# Editing an antibody against a DUF1413 protein

The target is a DUF1413 domain-containing protein from Bacillota. Its site spans helices, strands and loops, with an acidic surface and a smaller basic patch.

Target sequence: MPIVKLTLNDEYYEKLKKMAQAEQKSIQDYIRHTIFQIDTIFTPEEAVKRIREENFEIEDEFELPDVYGEDWTIERGPAGVFGKKFFNYVNAHPDLGIKFKDMGKYGRRAVYRIVKKDD

Starting antibody Fv: VH: QVQLVQSGAEVKKPGSSVKVSCKASGGDFSRYVYNWVRQAPGQGLEWMGGIDANRGRTNYAQKFQGRVTITADKSTSTAYMELSSLRSEDTAVYYCARAPLWKADSIRAFDVWGQGTTVTVSS VL: QSVLTQPPSASGTPGQRVTISCSGSSSNLEDVPVNWYQQLPGTAPKLLIYDDDERPSGVPDRFSGSKSGTSASLAISGLQSEDEADYYCAARDESLRALVFGGGIKLTVL

Predicted structure:
Amino acid sequence: MPIVKLTLNDEYYEKLKKMAQAEQKSIQDYIRHTIFQIDTIFTPEEAVKRIREENFEIEDEFELPDVYGEDWTIERGPAGVFGKKFFNYVNAHPDLGIKFKDMGKYGRRAVYRIVKKDD
Amino acid sequence: QVQLVQSGAEVKKPGSSVKVSCKASGGDFSRYVYNWVRQAPGQGLEWMGGIDANRGRTNYAQKFQGRVTITADKSTSTAYMELSSLRSEDTAVYYCARAPLWKADSIRAFDVWGQGTTVTVSS
Amino acid sequence: QSVLTQPPSASGTPGQRVTISCSGSSSNLEDVPVNWYQQLPGTAPKLLIYDDDERPSGVPDRFSGSKSGTSASLAISGLQSEDEADYYCAARDESLRALVFGGGIKLTVL
């Protein structure tokens, strides 16, 4: 993953910092959003929305690419970052009824399972 | 016992369309993806596309995009494949085959196949 | 040319062990399960191996699968005359977003 280093004088650094804070973003996220206009469907919240639209039964298993289908257009590197965000999200929200199962046979693809919600 | 029973052989003229049926019995129709695979005489297997029988979502091989339409009817437990603008190169045996929808170790594994439907395109 | 490459033919004698190969790439075999199909003459294909090395119920244990990197293998031990068939490997290709079959390999039992 390439790294870009940018030297700013104090005036422009504080201006950039204020602009990012106004949108509740880090400086890096603000730059990515402003320059590349990245509005993405690859978020844990969108993934859960798609999962709830499926008629899953208890004990059904899935991988994120199969839930997205033809919309799984994400590149391999960013897909790894998204996968980790989704893993952390479902672990933090056990009430969703989604649990991590394993990384598959060769440890490369996260498999999730639908479980009974805690009520 | 699980079976996929396909419609009978068809003889078609170039430029026409063919629609092949695949009736499932002995299982829960909506828990599978129904796939269509063809085999030209003396040739190998070629995946054409498939349909998620639960949601009706389709996925088509690029080669057939625009000419193939795959549908499913839950009420009759039947999947259909329609191929339009037929050419002599479309002469083949057309198979339907199913794979489990939400079972990660078996996804895309075609565990039951239909008997095949011969489609002959001749002028 | 198939995305998954198989030699066009192989042969063996009864009782011997034969190995059938399937070569792929990082967009398929490396991260995605391979499945194997047997097609006897004049019949529909039959699932022989799934998830790289699992046997469906009813498939004899003399059939075994393996995968390493971008290469997959089907091994048949104790070769029998009824094993004379075409054998196909198959996997999803992530770049094509499609299922792909190998070109098939004709196994002759001499």
């Amino acid at each position: 993953m390439p790294i870009v280093k940018l030297t700013l004088n104090d005036e422009y650094y504080e201006k950039l910092k204020k602009m990012a804070q106004a949108e509740q973003k880090s400086i890096q996220d603000y730059i990515r959003h402003t320059i590349f206009q990245i509005d993405t469907i690859f978020t844990p919240e969108e993934a859960v929305k798609r999962i709830r639209e499926e008629n899953f039964e208890i004990e059904d298993e899935f991988e994120l690419p199969d839930v997205y289908g033809e919309d799984w257009t994400i590149e391999r590197g960013p897909a790894g970052v998204f996968g980790k965000k989704f893993f952390n999200y479902v672990n933090a929200h056990p009430d969703l009824g989604i649990k991590f199962k394993d990384m598959g046979k060769y440890g490369r693809r996260a498999v999730y399972r639908i479980v009974k919600k805690d009520d | 016992q699980v079976q996929l029973v396909q419609s009978g052989a068809e003889v078609k003229k170039p430029g026409s369309s063919v629609k092949v049926s695949c009736k499932a019995s002995g299982g829960d129709f909506s828990r599978y993806v129904y796939n269509w695979v063809r085999q030209a005489p003396g040739q190998g297997l070629e995946w054409m596309g498939g349909i998620d029988a639960n949601r009706g979502r389709t996925n088509y091989a690029q080669k057939f995009q625009g000419r193939v339409t795959i549908t499913a009817d839950k009420s009759t437990s039947t999947a259909y494949m329609e191929l339009s603008s037929l050419r002599s190169e479309d002469t083949a045996v057309y198979y339907c085959a199913r794979a489990p929808l939400w079972k990660a170790d078996s996804i895309r594994a075609f565990d039951v196949w239909g008997q095949g439907t011969t489609v002959t395109v001749s002028s | 040319q198939s995305v998954l490459t198989q030699p066009p033919s192989a042969s063996g004698t009864p009782g011997q062990r034969v190995t059938i190969s399937c070569s792929g790439s990082s967009s398929n075999l490396e991260d995605v399960p391979v499945n194997w199909y047997q097609q006897l003459p004049g019949t529909a294909p039959k699932l022989l191996i799934y998830d790289d090395d699992e046997r469906p119920s009813g498939v004899p244990d003399r059939f075994s699968g393996s995968k390493s990197g971008t290469s997959a293998s089907l091994a048949i031990s104790g070769l029998q005359s009824e094993d004379e068939a075409d054998y196909y490997c198959a996997a999803r290709d992530e770049s094509l977003r499609a299922l792909v079959f190998g070109g098939g390999i004709k196994l002759t039992v001499l």

Numbering runs sequentially along each chain, without an antibody numbering scheme. All structures and binding outcomes here are computed, not measured.

## Trial 1: heavy-chain W102→F/R108→Y

Q: In CDR-H3, W102 rests against target E54, F56, D60, F62 and D66, and R108 salt-bridges D66. Would W102→F/R108→Y be a gain or a loss for binding?

A: A predicted loss. F102 keeps a backbone hydrogen bond to target E61 but packs only against F56 and D60, while Y108 makes no lasting contact. Losing positive charge near an acidic surface may matter, though the edits cannot be separated.

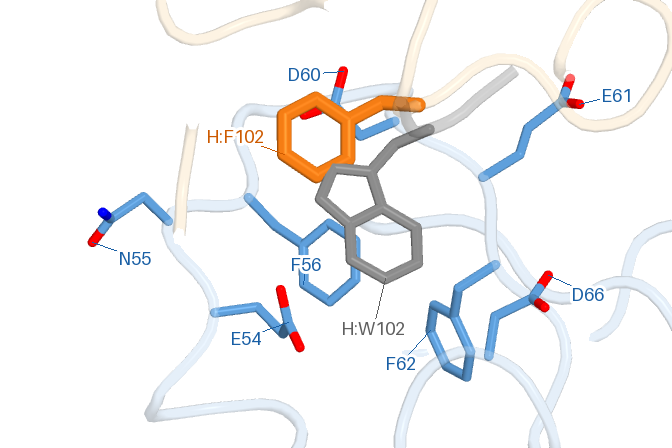
Heavy-chain W102→F, with the old side chain gray, the new one orange, and target residues including F56, D60 and F62 blue. Only one of the repeated predictions is pictured each time, with dashes for its possible hydrogen bonds; a bond that most other predictions lack is treated as absent in the text.

## Trial 2: heavy-chain W102→L/R108→H

Q: What is the expected outcome when the same packed tryptophan and salt-bridging arginine become leucine and histidine?

A: Likely greatly impaired. The variant cannot be placed reliably on the target, so contacts offer no explanation.

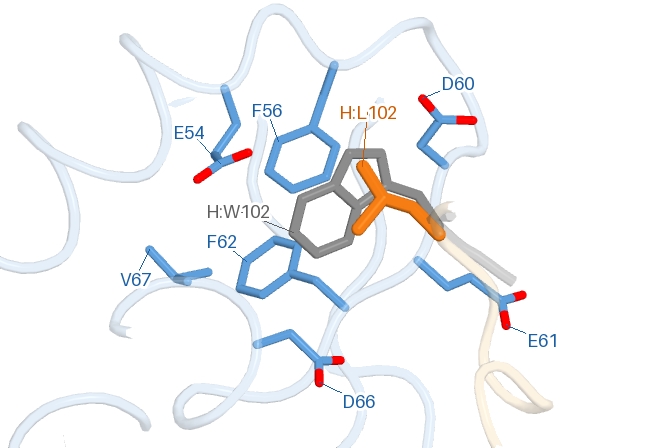
Heavy-chain W102→L with target F56, D60 and F62.

## Trial 3: heavy-chain R31→Y/T58→S

Q: R31 in CDR-H1 salt-bridges target E57 and D60, while T58 in CDR-H2 has no stable contact. Is R31→Y/T58→S an improvement over the running best?

A: No, it is predicted to be a large step backward. The binding geometry is uncertain. Removing the salt bridges is a plausible cause, but T58→S may contribute.

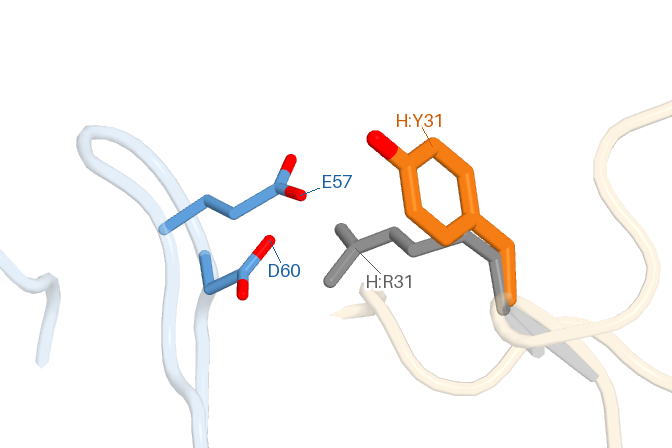
Heavy-chain R31→Y, overlaid on the earlier design's pose, with target E57 and D60.

## Trial 4: heavy-chain N54→A

Q: N54 in CDR-H2 only grazes target E54 and N55. How should N54→A rank against the running best?

A: Below it, by prediction. Alanine makes no lasting contact. Light-chain E54 loses its salt bridge to target K105, while light-chain K67 gains a hydrogen bond to target Y106. These shifts do not clearly explain the loss.

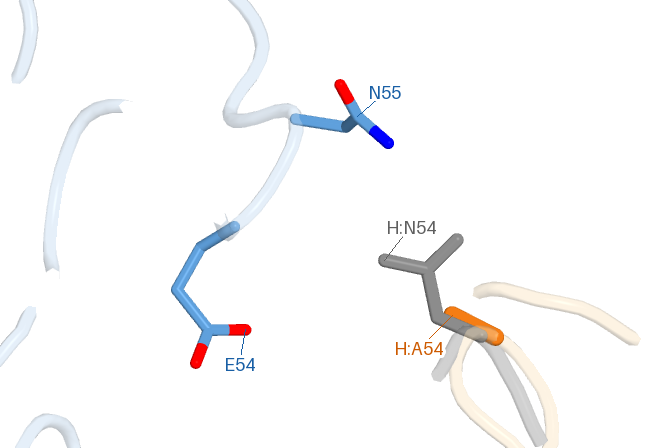
Heavy-chain N54→A with target E54 and N55.

## Trial 5: heavy-chain R57→F/R108→E

Q: R57 in CDR-H2 pairs with target E54, and R108 with target D66. Would R57→F/R108→E be a gain or a loss?

A: A computed loss, with no dependable pose. Removing two positive charges and adding a negative one probably suits this acidic surface poorly.

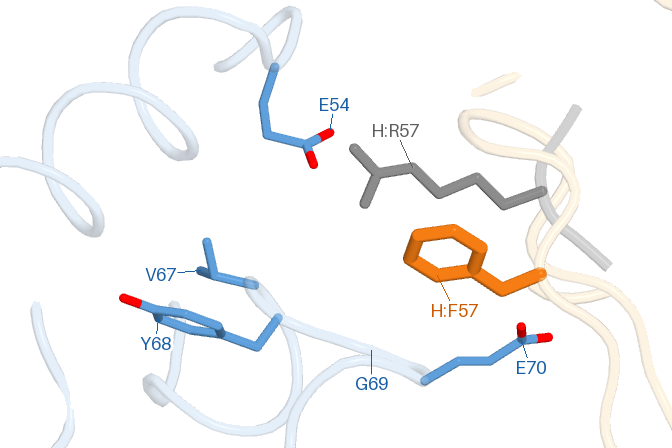
Heavy-chain R57→F with target E54, V67 and E70.

## Trial 6: heavy-chain W102→N/A104→P

Q: W102 packs broadly across the acidic surface. Nearby A104 touches target E61 and V111, and its backbone hydrogen-bonds to E61. What is expected of W102→N/A104→P?

A: Likely improved binding, and this variant replaces the start as the running best. N102 touches target D60 and keeps the backbone bond to E61, while P104 lies against E61, F62 and E63. Heavy-chain K103 gains a salt bridge to target E61, though heavy-chain R108 loses its own to D66. Proline may stiffen the loop in a favorable shape, but neither edit is tested alone.

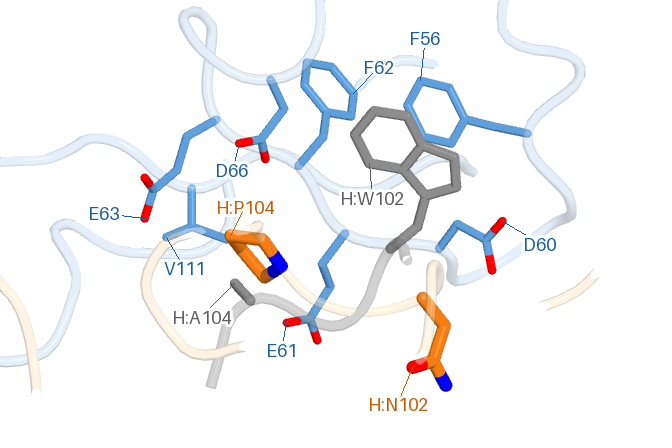
Heavy-chain W102→N/A104→P with target D60, E61, F62 and E63.

## Trial 7: heavy-chain P104→H

Q: P104 now sits against target E61, F62 and E63. Is P104→H an improvement?

A: No, the prediction is a large step backward. No reliable pose emerges, but proline's compact ring or backbone constraint may be what is missing.

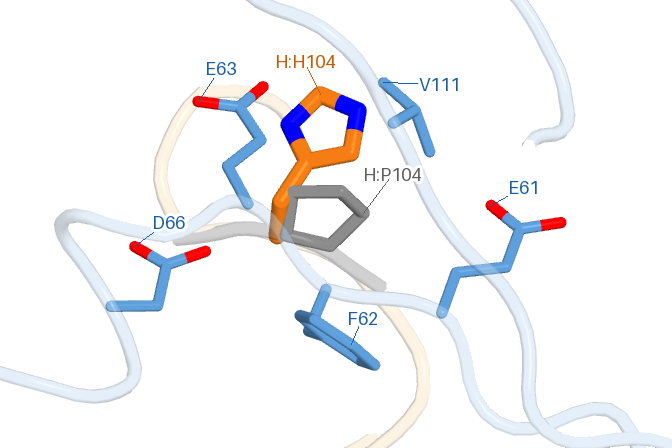
Heavy-chain P104→H with target E61, F62 and E63.

## Trial 8: heavy-chain R31→Y / light-chain D53→P

Q: R31 bridges to target E57 and D60, and D53 in CDR-L2 to target K105. Where should R31→Y/D53→P rank?

A: Below the running best in predicted binding. Y31 touches and hydrogen-bonds to target E57, while P53 merely brushes K105. Both edits remove charge pairs, which probably outweighs the new bond.

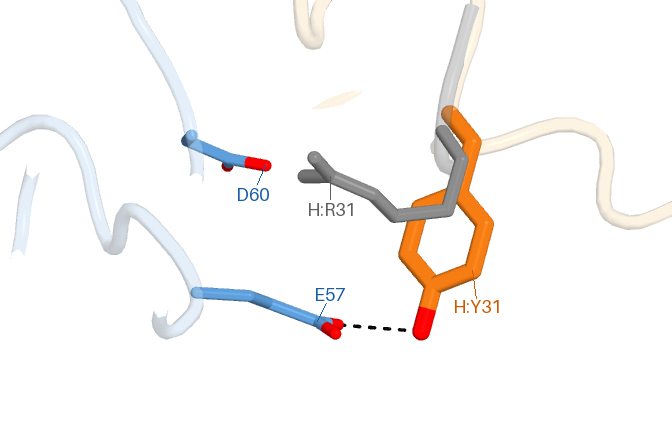
Heavy-chain R31→Y with target E57 and D60.

## Trial 9: heavy-chain R55→K / light-chain E30→D

Q: R55 in CDR-H2 packs and pairs with target E54, and E30 in CDR-L1 pairs with target R108. Would R55→K/E30→D be a gain or a loss?

A: Neither one, as modelled, so the running best stays. K55 keeps the E54 contacts, and D30 trades its salt bridge for a backbone hydrogen bond to target R108. Conserving both charges may explain the tolerance.

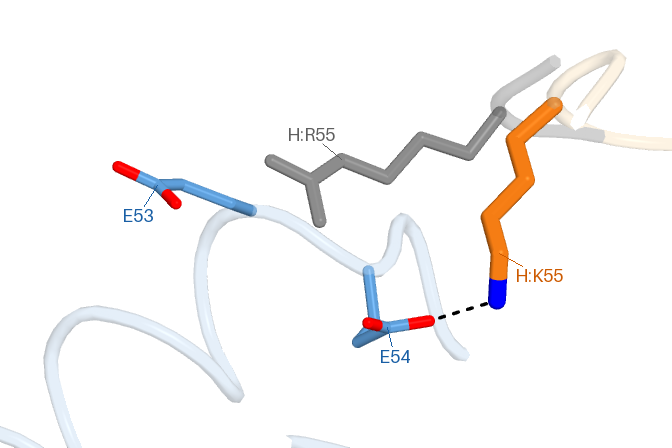
Heavy-chain R55→K with target E53 and E54.

## Trial 10: heavy-chain S106→Y / light-chain D31→Q

Q: S106 in CDR-H3 hydrogen-bonds to target E63, and D31 in CDR-L1 salt-bridges target R76 and R108. What outcome is expected for S106→Y/D31→Q?

A: Likely impaired binding. The new tyrosine leans on target E63 and R108 without the hydrogen bond, and Q31 offers only a backbone bond to target R108. Added packing apparently fails to repay the lost polar contacts.

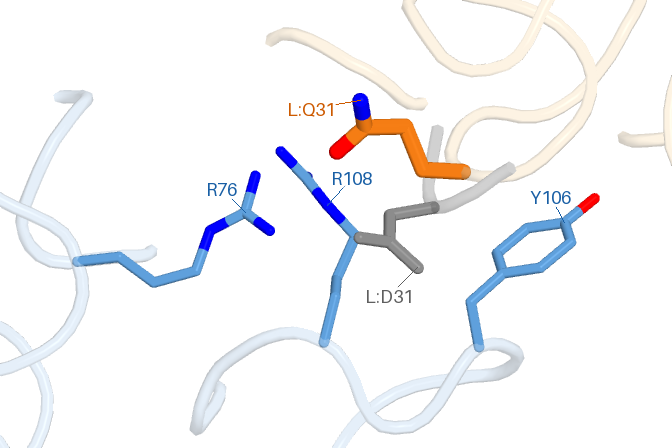
Light-chain D31→Q with target R76, Y106 and R108.

## Trial 11: heavy-chain P104→R

Q: P104 contacts target F62 and the flanking acids E61 and E63. Is P104→R an improvement?

A: No, predicted binding falls sharply. Arginine keeps those contacts, reaches target V111 and salt-bridges E63, although heavy-chain K103 stops packing against E61. The contacts alone hardly explain this. As with histidine, losing proline's control of loop shape is a reasonable guess.

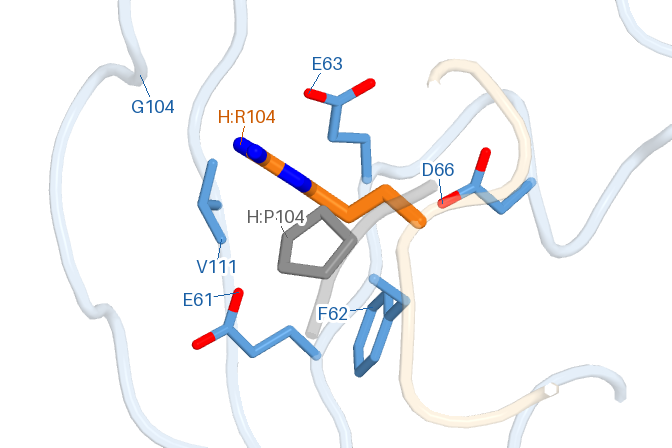
Heavy-chain P104→R with target E61, F62, E63 and V111.

## Trial 12: heavy-chain L101→R

Q: L101 in CDR-H3 scarcely reaches target E61. How should L101→R rank?

A: Above the running best by prediction, so it is carried forward. R101 salt-bridges target E54 and hydrogen-bonds to its backbone, and heavy-chain N54 gains a hydrogen bond to target N55. A long, positive side chain seems to put an underused position to work.

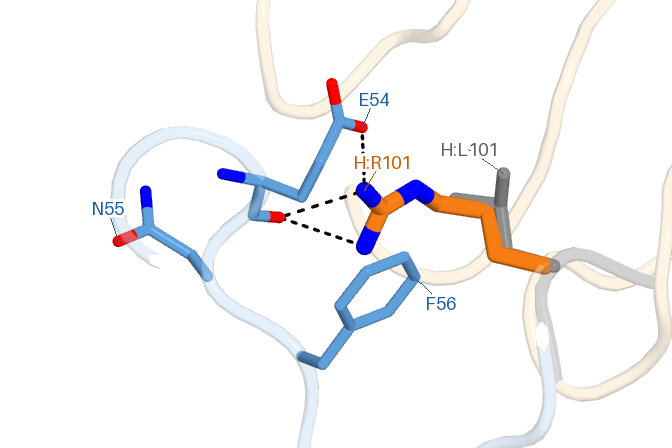
Heavy-chain L101→R with target E54, N55 and F56.

## Trial 13: heavy-chain D105→V / light-chain E30→I

Q: D105 in CDR-H3 bonds through its backbone to target D66, placing the two acids close together. E30 now just skims target Y106 and R108. Would D105→V/E30→I be a gain or a loss?

A: A predicted gain, and both edits join the running best. V105 keeps the backbone bond and packs against D66, heavy-chain P104 reaches target V111, and I30 has no stable contact. Relief of charge repulsion is a likely reason, although neither edit is isolated.

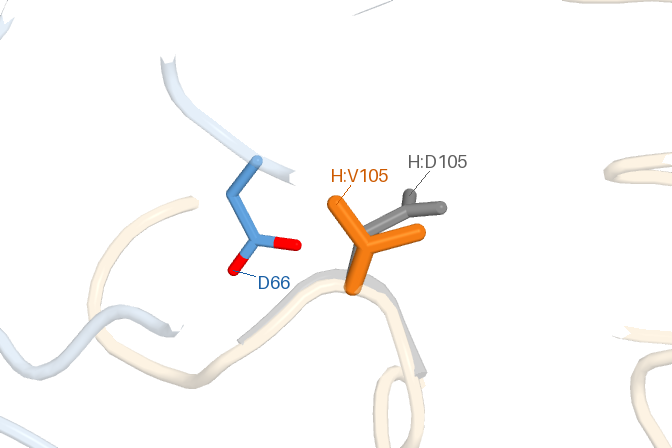
Heavy-chain D105→V with target D66.

## Trial 14: heavy-chain N102→H / light-chain P33→L

Q: N102 touches target D60 and shares a backbone bond with E61, while P33 in CDR-L1 rests on target Y106. What is expected of N102→H/P33→L?

A: Likely impaired binding. H102 keeps the backbone bond but leaves D60. L33 contacts target K105 and Y106, yet light-chain D51 loses its salt bridge to K105, and light-chain D31 and K67 lose contacts with Y106. Leucine may disturb its neighbors, though either edit could be responsible.

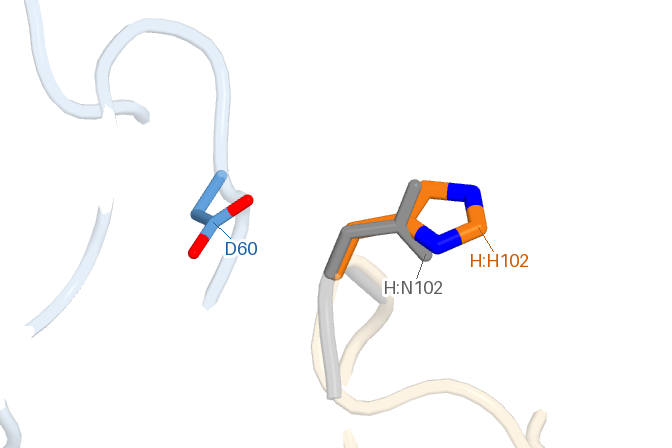
Heavy-chain N102→H with target D60.

## Trial 15: heavy-chain I107→S / light-chain D31→W

Q: I107 in CDR-H3 has no lasting target contact, and D31 lies against target Y106 and R108. Is I107→S/D31→W an improvement?

A: No, it is a computed step backward. S107 also stays clear of the target, W31 touches only target R108, and heavy-chain R31 loses its salt bridge to E57. As in trial 10, removing an acid beside the basic patch may be costly, but I107→S could also matter.

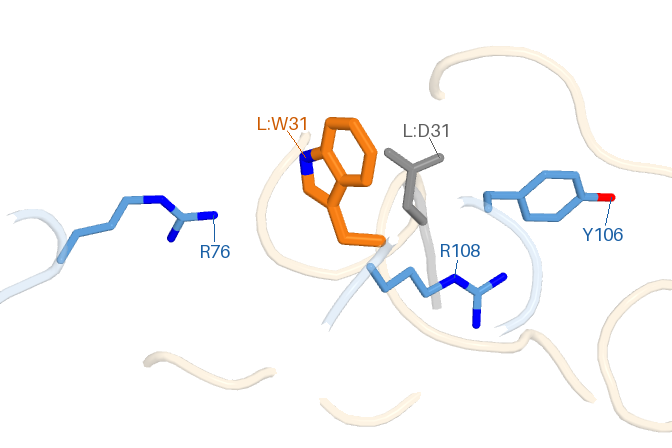
Light-chain D31→W with target R76, Y106 and R108.

## The final design

The overall best comes from trial 13 and is predicted to bind far better than the start, with a confidently modelled interface. It carries heavy-chain L101→R/W102→N/A104→P/D105→V and light-chain E30→I.

Final sequence: VH: QVQLVQSGAEVKKPGSSVKVSCKASGGDFSRYVYNWVRQAPGQGLEWMGGIDANRGRTNYAQKFQGRVTITADKSTSTAYMELSSLRSEDTAVYYCARAPRNKPVSIRAFDVWGQGTTVTVSS VL: QSVLTQPPSASGTPGQRVTISCSGSSSNLIDVPVNWYQQLPGTAPKLLIYDDDERPSGVPDRFSGSKSGTSASLAISGLQSEDEADYYCAARDESLRALVFGGGIKLTVL

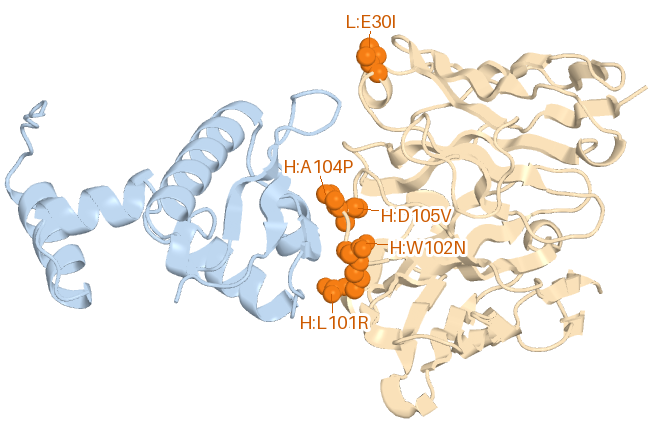
The whole final complex, with the target pale blue, the binder pale orange and side chains that differ from the start as orange spheres.

## What this target wants

The predictions favor matching charge to each patch. Positive side chains at heavy-chain 31, 55, 57, 101 and 103 meet target E53, E54, E57, D60 and E61. Acids at light-chain 31, 51, 52, 53 and 94 face target K105, R108 and R109.

They also favor a CDR-H3 fitted closely along target D60 to D66: a backbone bond from heavy-chain 102, proline at 104, a neutral residue such as valine at 105, and a small hydrogen-bonding residue at 106. Single edits support heavy-chain N54, R101 and P104, while the other preferences rest on paired edits and modelled contacts.

The predictions argue against replacing that proline, even with a residue that adds contacts, and against trading well-matched charges for neutral bulk.